Side-chain swaps in a nanobody against a small secreted Cercospora protein

The site on this small secreted protein from Cercospora poses a mixed chemical problem. Alanine-rich helical surface offers little side chain to grip, while nearby acidic and basic residues need polar partners if they are buried. The effects described here, like the structures, come from computation rather than experiment.

Target sequence: MKSTIILALSALSGFALAGNDHSEHNCCFRNDGTGQKWATHQELTKKACGDFAQGTYDSGVCTENANIRRIDGAAFEAACKAHSGEVHIVDKDHVKGAYRGTC

Starting nanobody: QVQLVESGGGLVQTGGSLRLSCAASGRTSSIYFMGWFRQAPGKEREFVSSIWLKYDVTFYANSVKGRFTISRDNAKNTVYLQMNSLKAEDTAVYYCAANLSKYPGYSEEEEYDYWGQGTQVTVSS

In silico complex, binder last:
Amino acid sequence: MKSTIILALSALSGFALAGNDHSEHNCCFRNDGTGQKWATHQELTKKACGDFAQGTYDSGVCTENANIRRIDGAAFEAACKAHSGEVHIVDKDHVKGAYRGTC
Amino acid sequence: QVQLVESGGGLVQTGGSLRLSCAASGRTSSIYFMGWFRQAPGKEREFVSSIWLKYDVTFYANSVKGRFTISRDNAKNTVYLQMNSLKAEDTAVYYCAANLSKYPGYSEEEEYDYWGQGTQVTVSS
């Protein structure tokens, strides 16, 4: 009813604060088993998340605590590649960082 | 406490090369990232390059990719910035920075806890 305008303004204030929503990070990989298509890699995402004390791993994504510090996407991708050998991915070009549990 | 000391700045002609050094001392075992920023007169300080020491993974601003190389000396907590193919636009004071937090970030200056006093690089035509 009359509170709709207030709720809409609250929702719109997110544009001014965030700019881009990169709060959930994940690793992606590709190989013959994925048909050379990018797919999410839950174990690799969990390992990469361990490099970020502000990151919490749950259900395939590493979620930043922005009250502490945002997770830089390029740094998260570097962590994905750095842990790729631990999940038996030899070619680091077959690993990348992505967001929101997607590829 | 960490102290950072830059060296290697100077005057060089366009197309020339310089190598900057940054030596870290003090509580260096807690350093996660070391990086380089620069500030030209009248401009904001901007990211140049950084290295994630644990993994030897390097990052570069787009304006310096292919021309600048960051590297480090394993034994001494010293990083280097090899600057090749220098342009007038590279003229700036270059600052070394260190991040001691387990919250890695690489390109935002507020992510770095300690800063050197800077070294002047001047590229003349």

Numbering is sequential along each chain. All swaps are in the nanobody, and each design is compared with the baseline, the best design so far.

The first design combines K54N, S101T and Y103R. In CDR2, K54 forms a salt bridge with target D51. In CDR3, S101 grazes target R69, while Y103 lies against target A53, Q54, I68 and R69 and makes a backbone hydrogen bond to R69. The combination is expected to hurt. No reliable pose emerges, perhaps because it removes a charge pair and puts one arginine beside another.

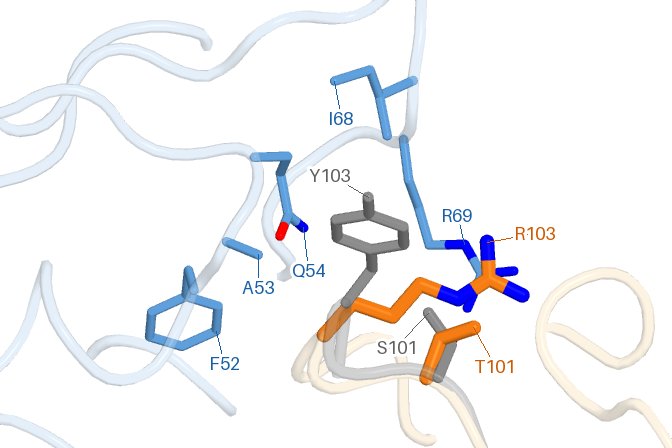
Y103R and S101T near target Q54, I68 and R69, with old side chains gray, new ones orange and target residues blue. Here and below, any dashes link polar atoms that lie close in one sampled model; some don't hold up in repeat predictions, and the text doesn't count them.

S107D alone changes a CDR3 serine that just reaches target D72. It is expected to hurt. The binder's placement becomes uncertain, plausibly because two carboxylates repel in this setting.

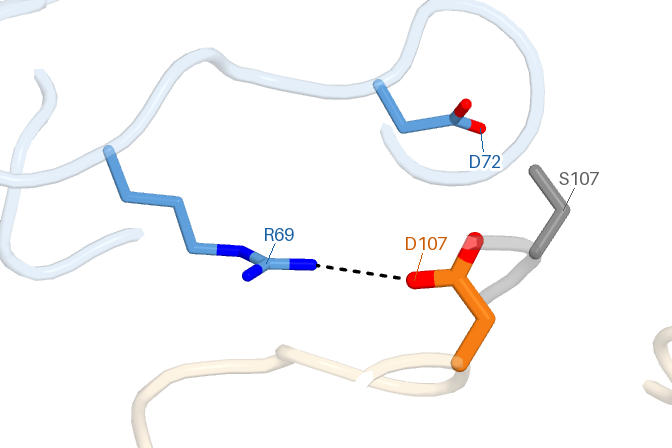
S107D with target R69 and D72.

K102W, Y103L and G105R alter the backbone partner of target A53, the tyrosine against target I68 and R69, and a glycine skimming target D72. Together they are expected to hurt. The complex is poorly defined, and the added bulk may crowd the loop.

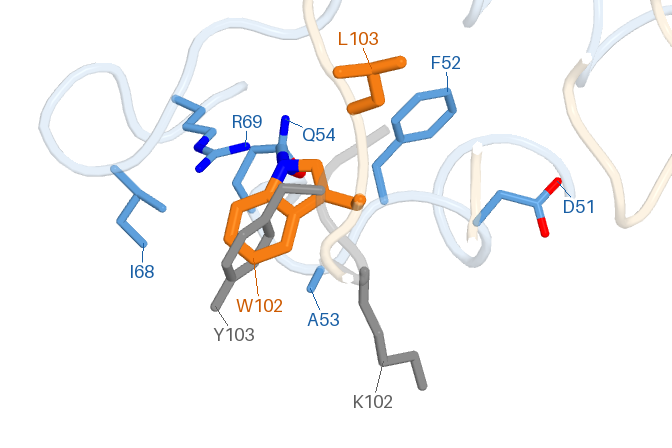
K102W and Y103L with target A53, Q54, I68 and R69.

The next design makes F59V, P104V and Y106R. F59 covers target A74, A75 and A78, P104 meets target F52, and Y106 rests on target D72 and A74. These swaps are expected to hurt, and yield no dependable pose. Losing broad rings may leave the alanine surface poorly covered.

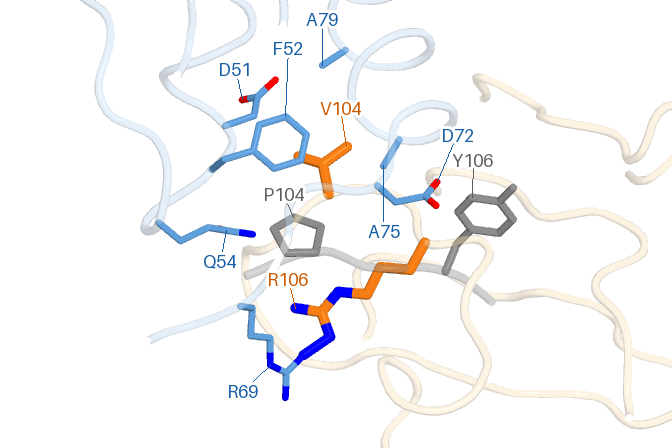
Y106R and P104V with target F52, D72 and A75.

Y55R and F59M accompany S107D. Y55 hydrogen-bonds to target D51 and H83 and leans on A82; F59 covers the target alanines, and S107 borders target D72. The set is expected to hurt, with no settled pose. S107D is already unfavorable alone, so the other swaps cannot be judged.

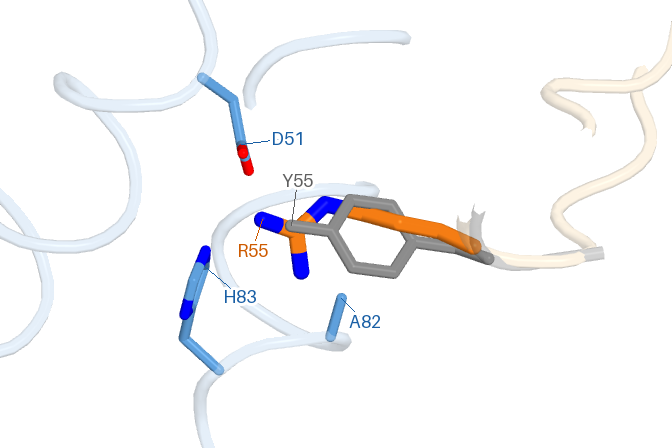
Y55R with target D51, A82 and H83.

Y55Q changes only the tyrosine linking target D51 and H83. This is expected to hurt, and leaves the docking uncertain. Glutamine can hydrogen-bond, but may lack the rigid, flat face that suits target A82.

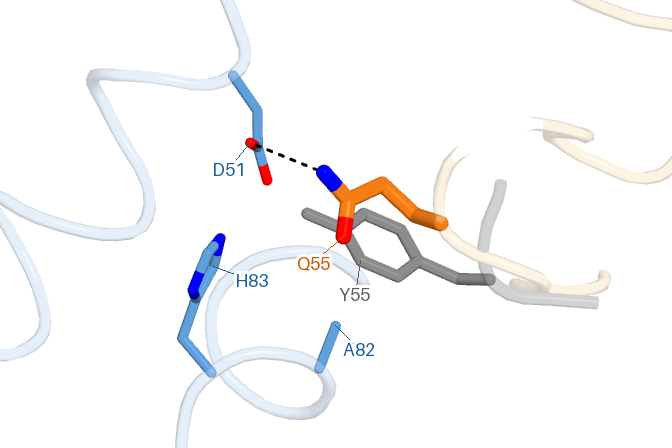
Y55Q with target D51, A82 and H83.

K102Q, Y103M and E111D come next. K102 pairs with the backbone of target A53, Y103 spans target A53, Q54, I68 and R69, and E111 touches target R69 close to the like-charged D72. The design is expected to help and becomes the baseline. Q102 keeps the backbone bond, and M103 retains target Q54 and R69. D111 loses target R69 but stays near D72, and binder V57 leaves target A78. These mostly lost contacts do not explain the gain.

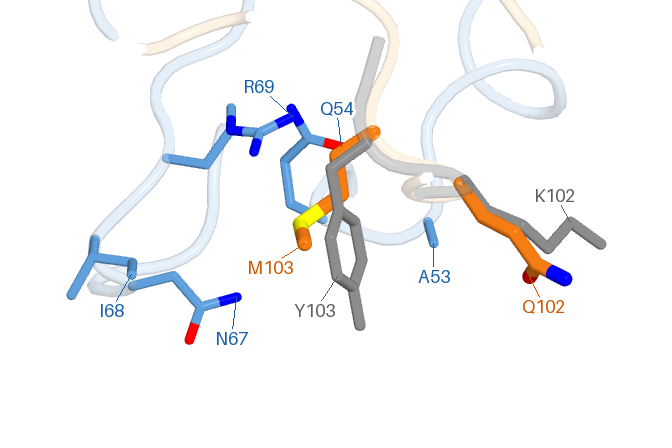
Y103M and K102Q with target A53, Q54, I68 and R69.

S107T adds a methyl group to the serine at the edge of target D72. It is expected to hurt. No trustworthy pose results, and so slight an original contact offers little explanation.

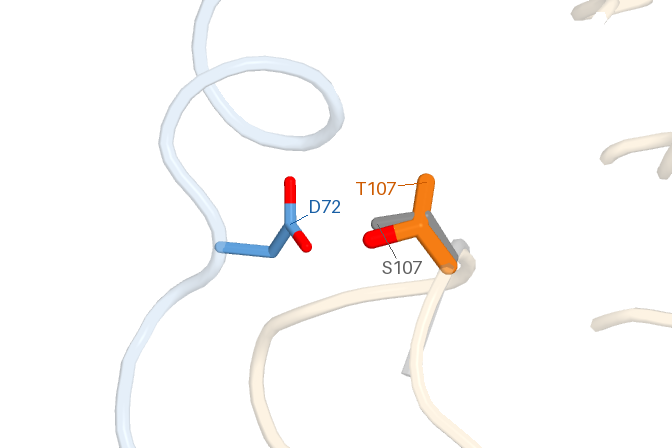
S107T with target D72.

W52L, P104R and E110W replace a CDR2 tryptophan lying across target D51, F52 and the helical alanines, the proline against target F52, and a glutamate brushing target R69. They are expected to hurt greatly. The pose is unresolved; leucine probably cannot fill the indole's space, though the other swaps may contribute.

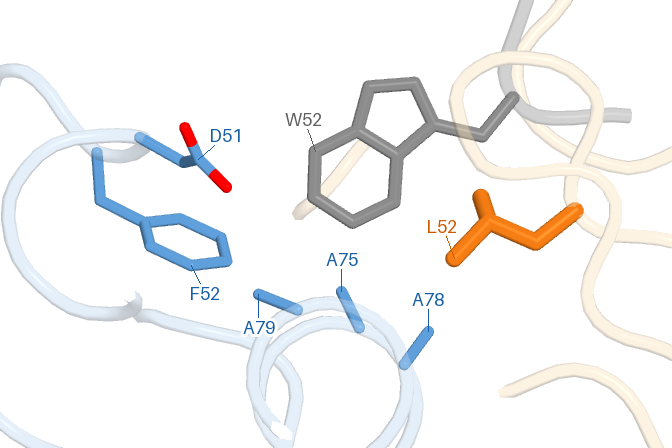
W52L with target D51, F52, A75, A78 and A79.

Another design joins S101L, Q102A and Y106F. S101 now hydrogen-bonds to target R69, Q102 pairs with the target A53 backbone, and Y106 contacts target D72 and A74. This trio is expected to hurt. The model finds no firm placement, possibly because polar groups are stripped from beside charged residues.

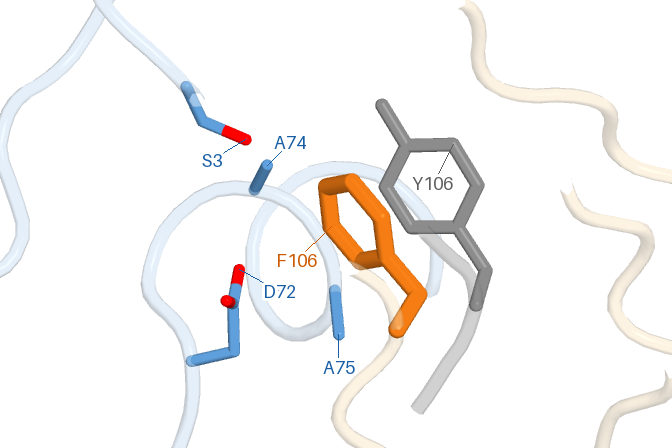
Y106F with target D72, A74 and A75.

F59M, S101Y and D111N change the ring on target A74 and A78, the serine bonded to target R69, and the acid near target D72. The combination is expected to hurt badly, and gives no clear pose. Any relief of repulsion may be outweighed by losing the ring or enlarging the serine.

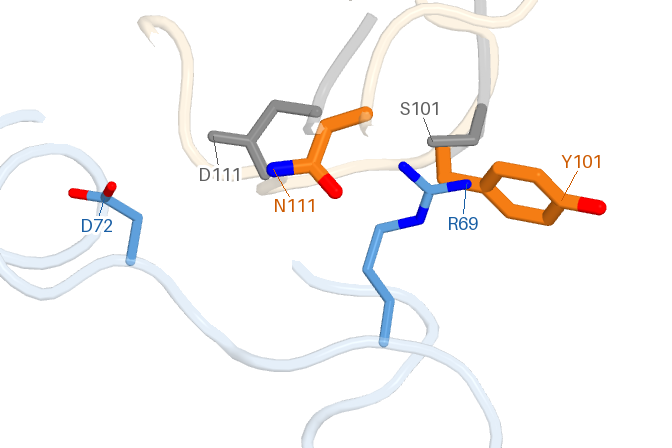
D111N and S101Y with target R69 and D72.

In Y55F, D111S and D113G, the old residues respectively hydrogen-bond to target D51 and H83, sit near target D72, and form a salt bridge with target R69. These swaps are expected to hurt greatly. The arrangement becomes uncertain, plausibly because a hydroxyl and a charge pair both disappear.

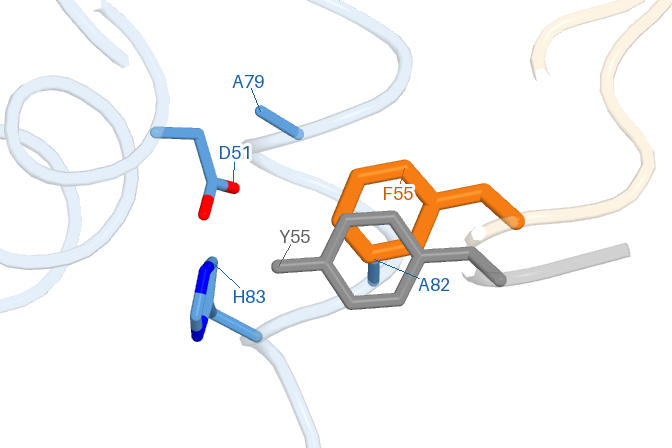
Y55F with target D51, A82 and H83.

Y55H, L100T and P104T replace the tyrosine bonded to target D51 and H83, a leucine with no lasting target contact, and the proline on target F52. The design is expected to help and is carried forward. The pose shifts. H55 hydrogen-bonds to target D51 and lies against A82 and H83, while T104 contacts target Q54 and R69 and makes a backbone hydrogen bond to Q54. M103 leaves target Q54, meets F52 and takes over the A53 backbone pairing from Q102. Y106 gains target A75, and W52 loses target A78. Histidine remains a polar ring, and removing proline may let CDR3 resettle, but no swap is isolated.

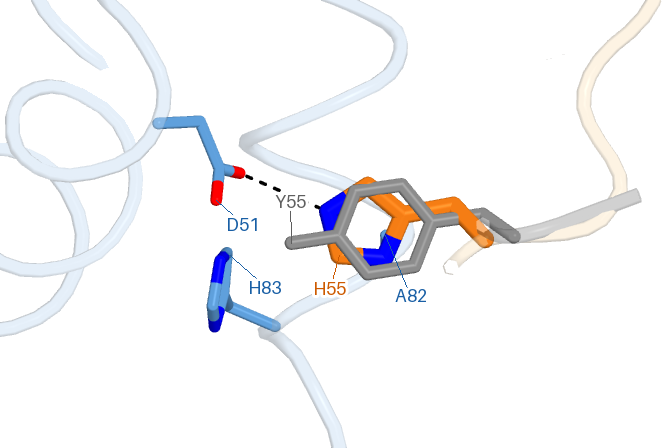
Y55H with target D51, A82 and H83.

S107D is tried on this baseline, where the serine grazes target R69. Here it is expected to help, and it is kept. D107 forms a salt bridge with target R69. The reversal probably reflects the shifted pose, which gives the acid a positive neighbor where it previously faced target D72.

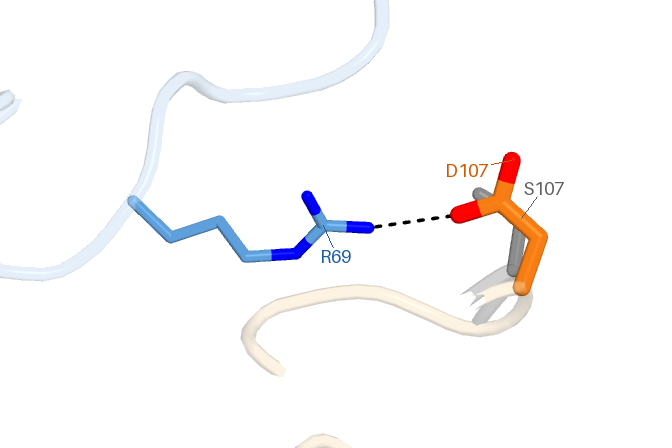
S107D with target R69.

F59Q, E108Q and D111G change the ring on target A75 and two acids that now form salt bridges with target R69. They are expected to hurt severely. No credible pose remains, consistent with losing both nonpolar cover and charge pairing.

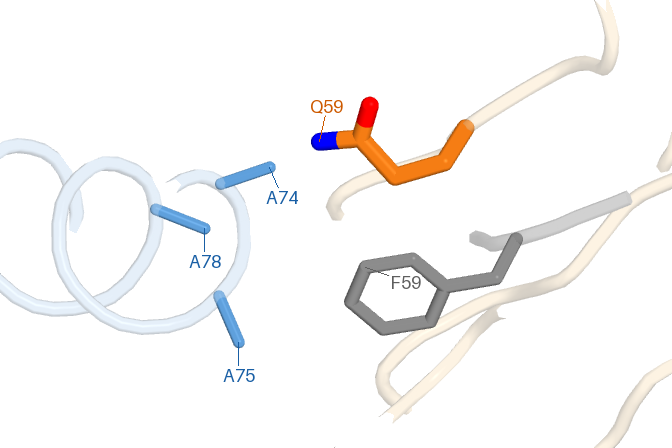
F59Q with target A74, A75 and A78.

K54V, G105A and D111E alter the lysine paired with target D51, a glycine skimming target R69, and an aspartate paired with that arginine. The set is expected to hurt greatly, leaving the placement unresolved. Valine cannot pair with an acid, and the other swaps may crowd the loop.

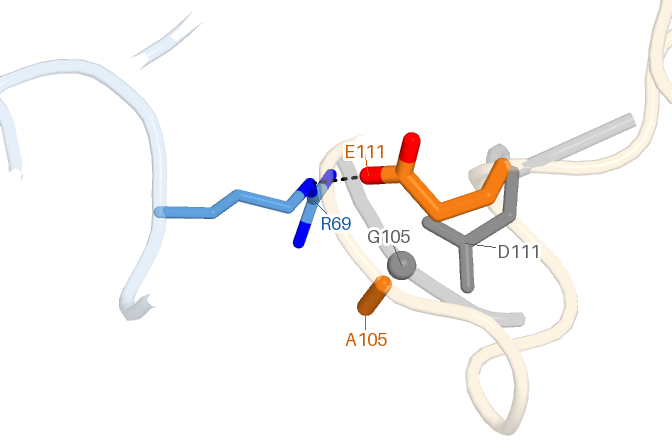
D111E and G105A with target R69.

Q102K, T104L and G105P follow. Q102 hydrogen-bonds to the target G50 backbone and contacts D51, F52 and A53; T104 engages target Q54 and R69, and G105 grazes the latter. The design is expected to hurt badly. In a shifted pose, K102 keeps target G50 and D51, L104 only brushes its partners, and P105 presses on target R69. M103 gains target I68 but loses its backbone bond to A53, and the D107 salt bridge to target R69 gives way to one from E110. The lost backbone bonds suggest that CDR3 slips out of register.

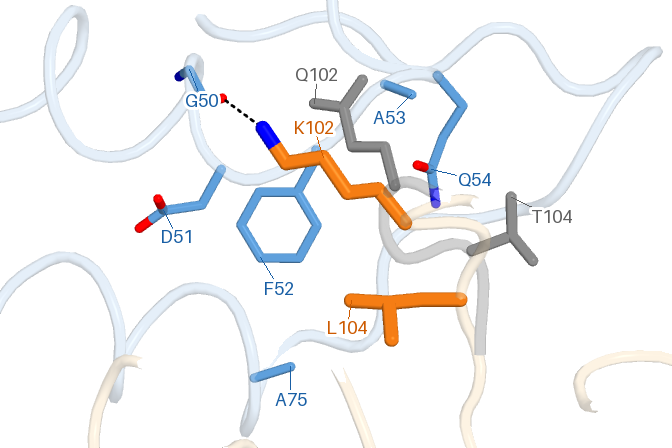
Q102K and T104L with target G50, D51, F52, A53 and Q54.

N99K changes a CDR3 residue with no persistent target contact. It is expected to help greatly and enters the baseline. K99 also stays off the target, but Q102 gains a hydrogen bond to the target D51 backbone while leaving F52. An indirect effect on loop shape is possible, though the contacts hardly explain so large a gain.

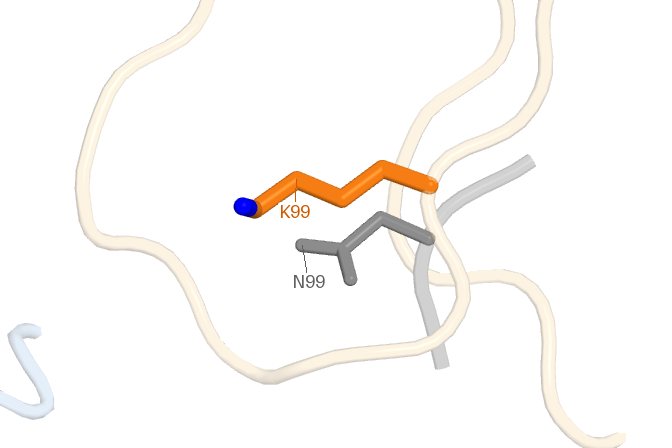
N99K, with no target residue close enough to be drawn.

T104W, Y106F and D107K replace the threonine on target Q54 and R69, the tyrosine now hydrogen-bonded to target D72, and an acid paired with target R69. They are expected to hurt greatly. The pose becomes indeterminate, probably through some mix of crowding, a missing hydroxyl and charge repulsion.

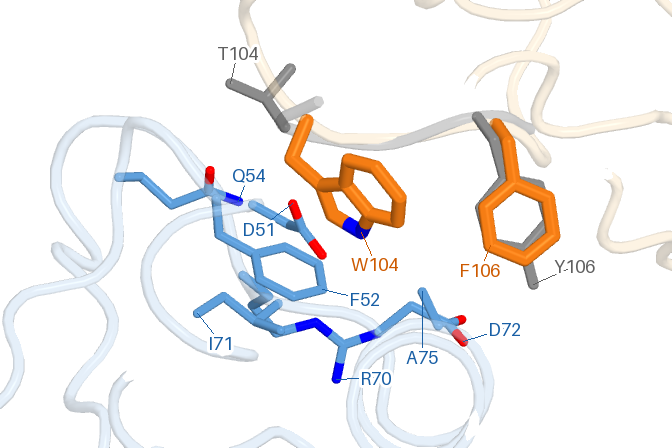
T104W and Y106F with target F52, Q54, D72 and A75.

The best design carries Y55H, N99K, L100T, K102Q, Y103M, P104T, S107D and E111D. It is predicted to be far better than the start, with a confidently modelled interface.

Final nanobody: QVQLVESGGGLVQTGGSLRLSCAASGRTSSIYFMGWFRQAPGKEREFVSSIWLKHDVTFYANSVKGRFTISRDNAKNTVYLQMNSLKAEDTAVYYCAAKTSQMTGYDEEEDYDYWGQGTQVTVSS

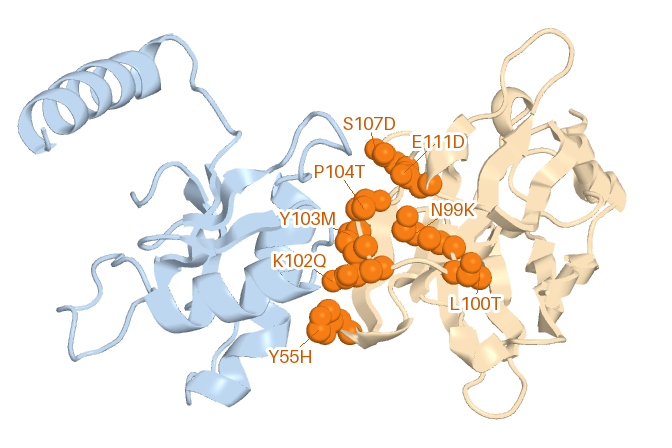
The final complex, with the target pale blue, the binder pale orange and side chains that differ from the start as orange spheres.

The predictions favor aromatic cover from binder W52 on target F52 and A79, and from F59 and Y106 on target A75, with V57 on target A78. Target D51 is met by positive K54 and a hydrogen-bonding ring at binder position 55. In CDR3, Q102, M103 and T104 hydrogen-bond along target G50 to Q54, the Y106 side chain suits target D72, and acidic D107, E108 and D111 surround target R69. Behind the interface, lysine is favored at binder position 99.

The predictions argue against stripping these rings or polar groups, adding bulk at binder positions 104 and 105, placing positive charge beside target R69, or adding an acid that faces target D72. Most of these preferences rest on grouped swaps. Only binder positions 55, 99 and 107 are tested alone, and the last shows that the preferred charge can depend on the pose.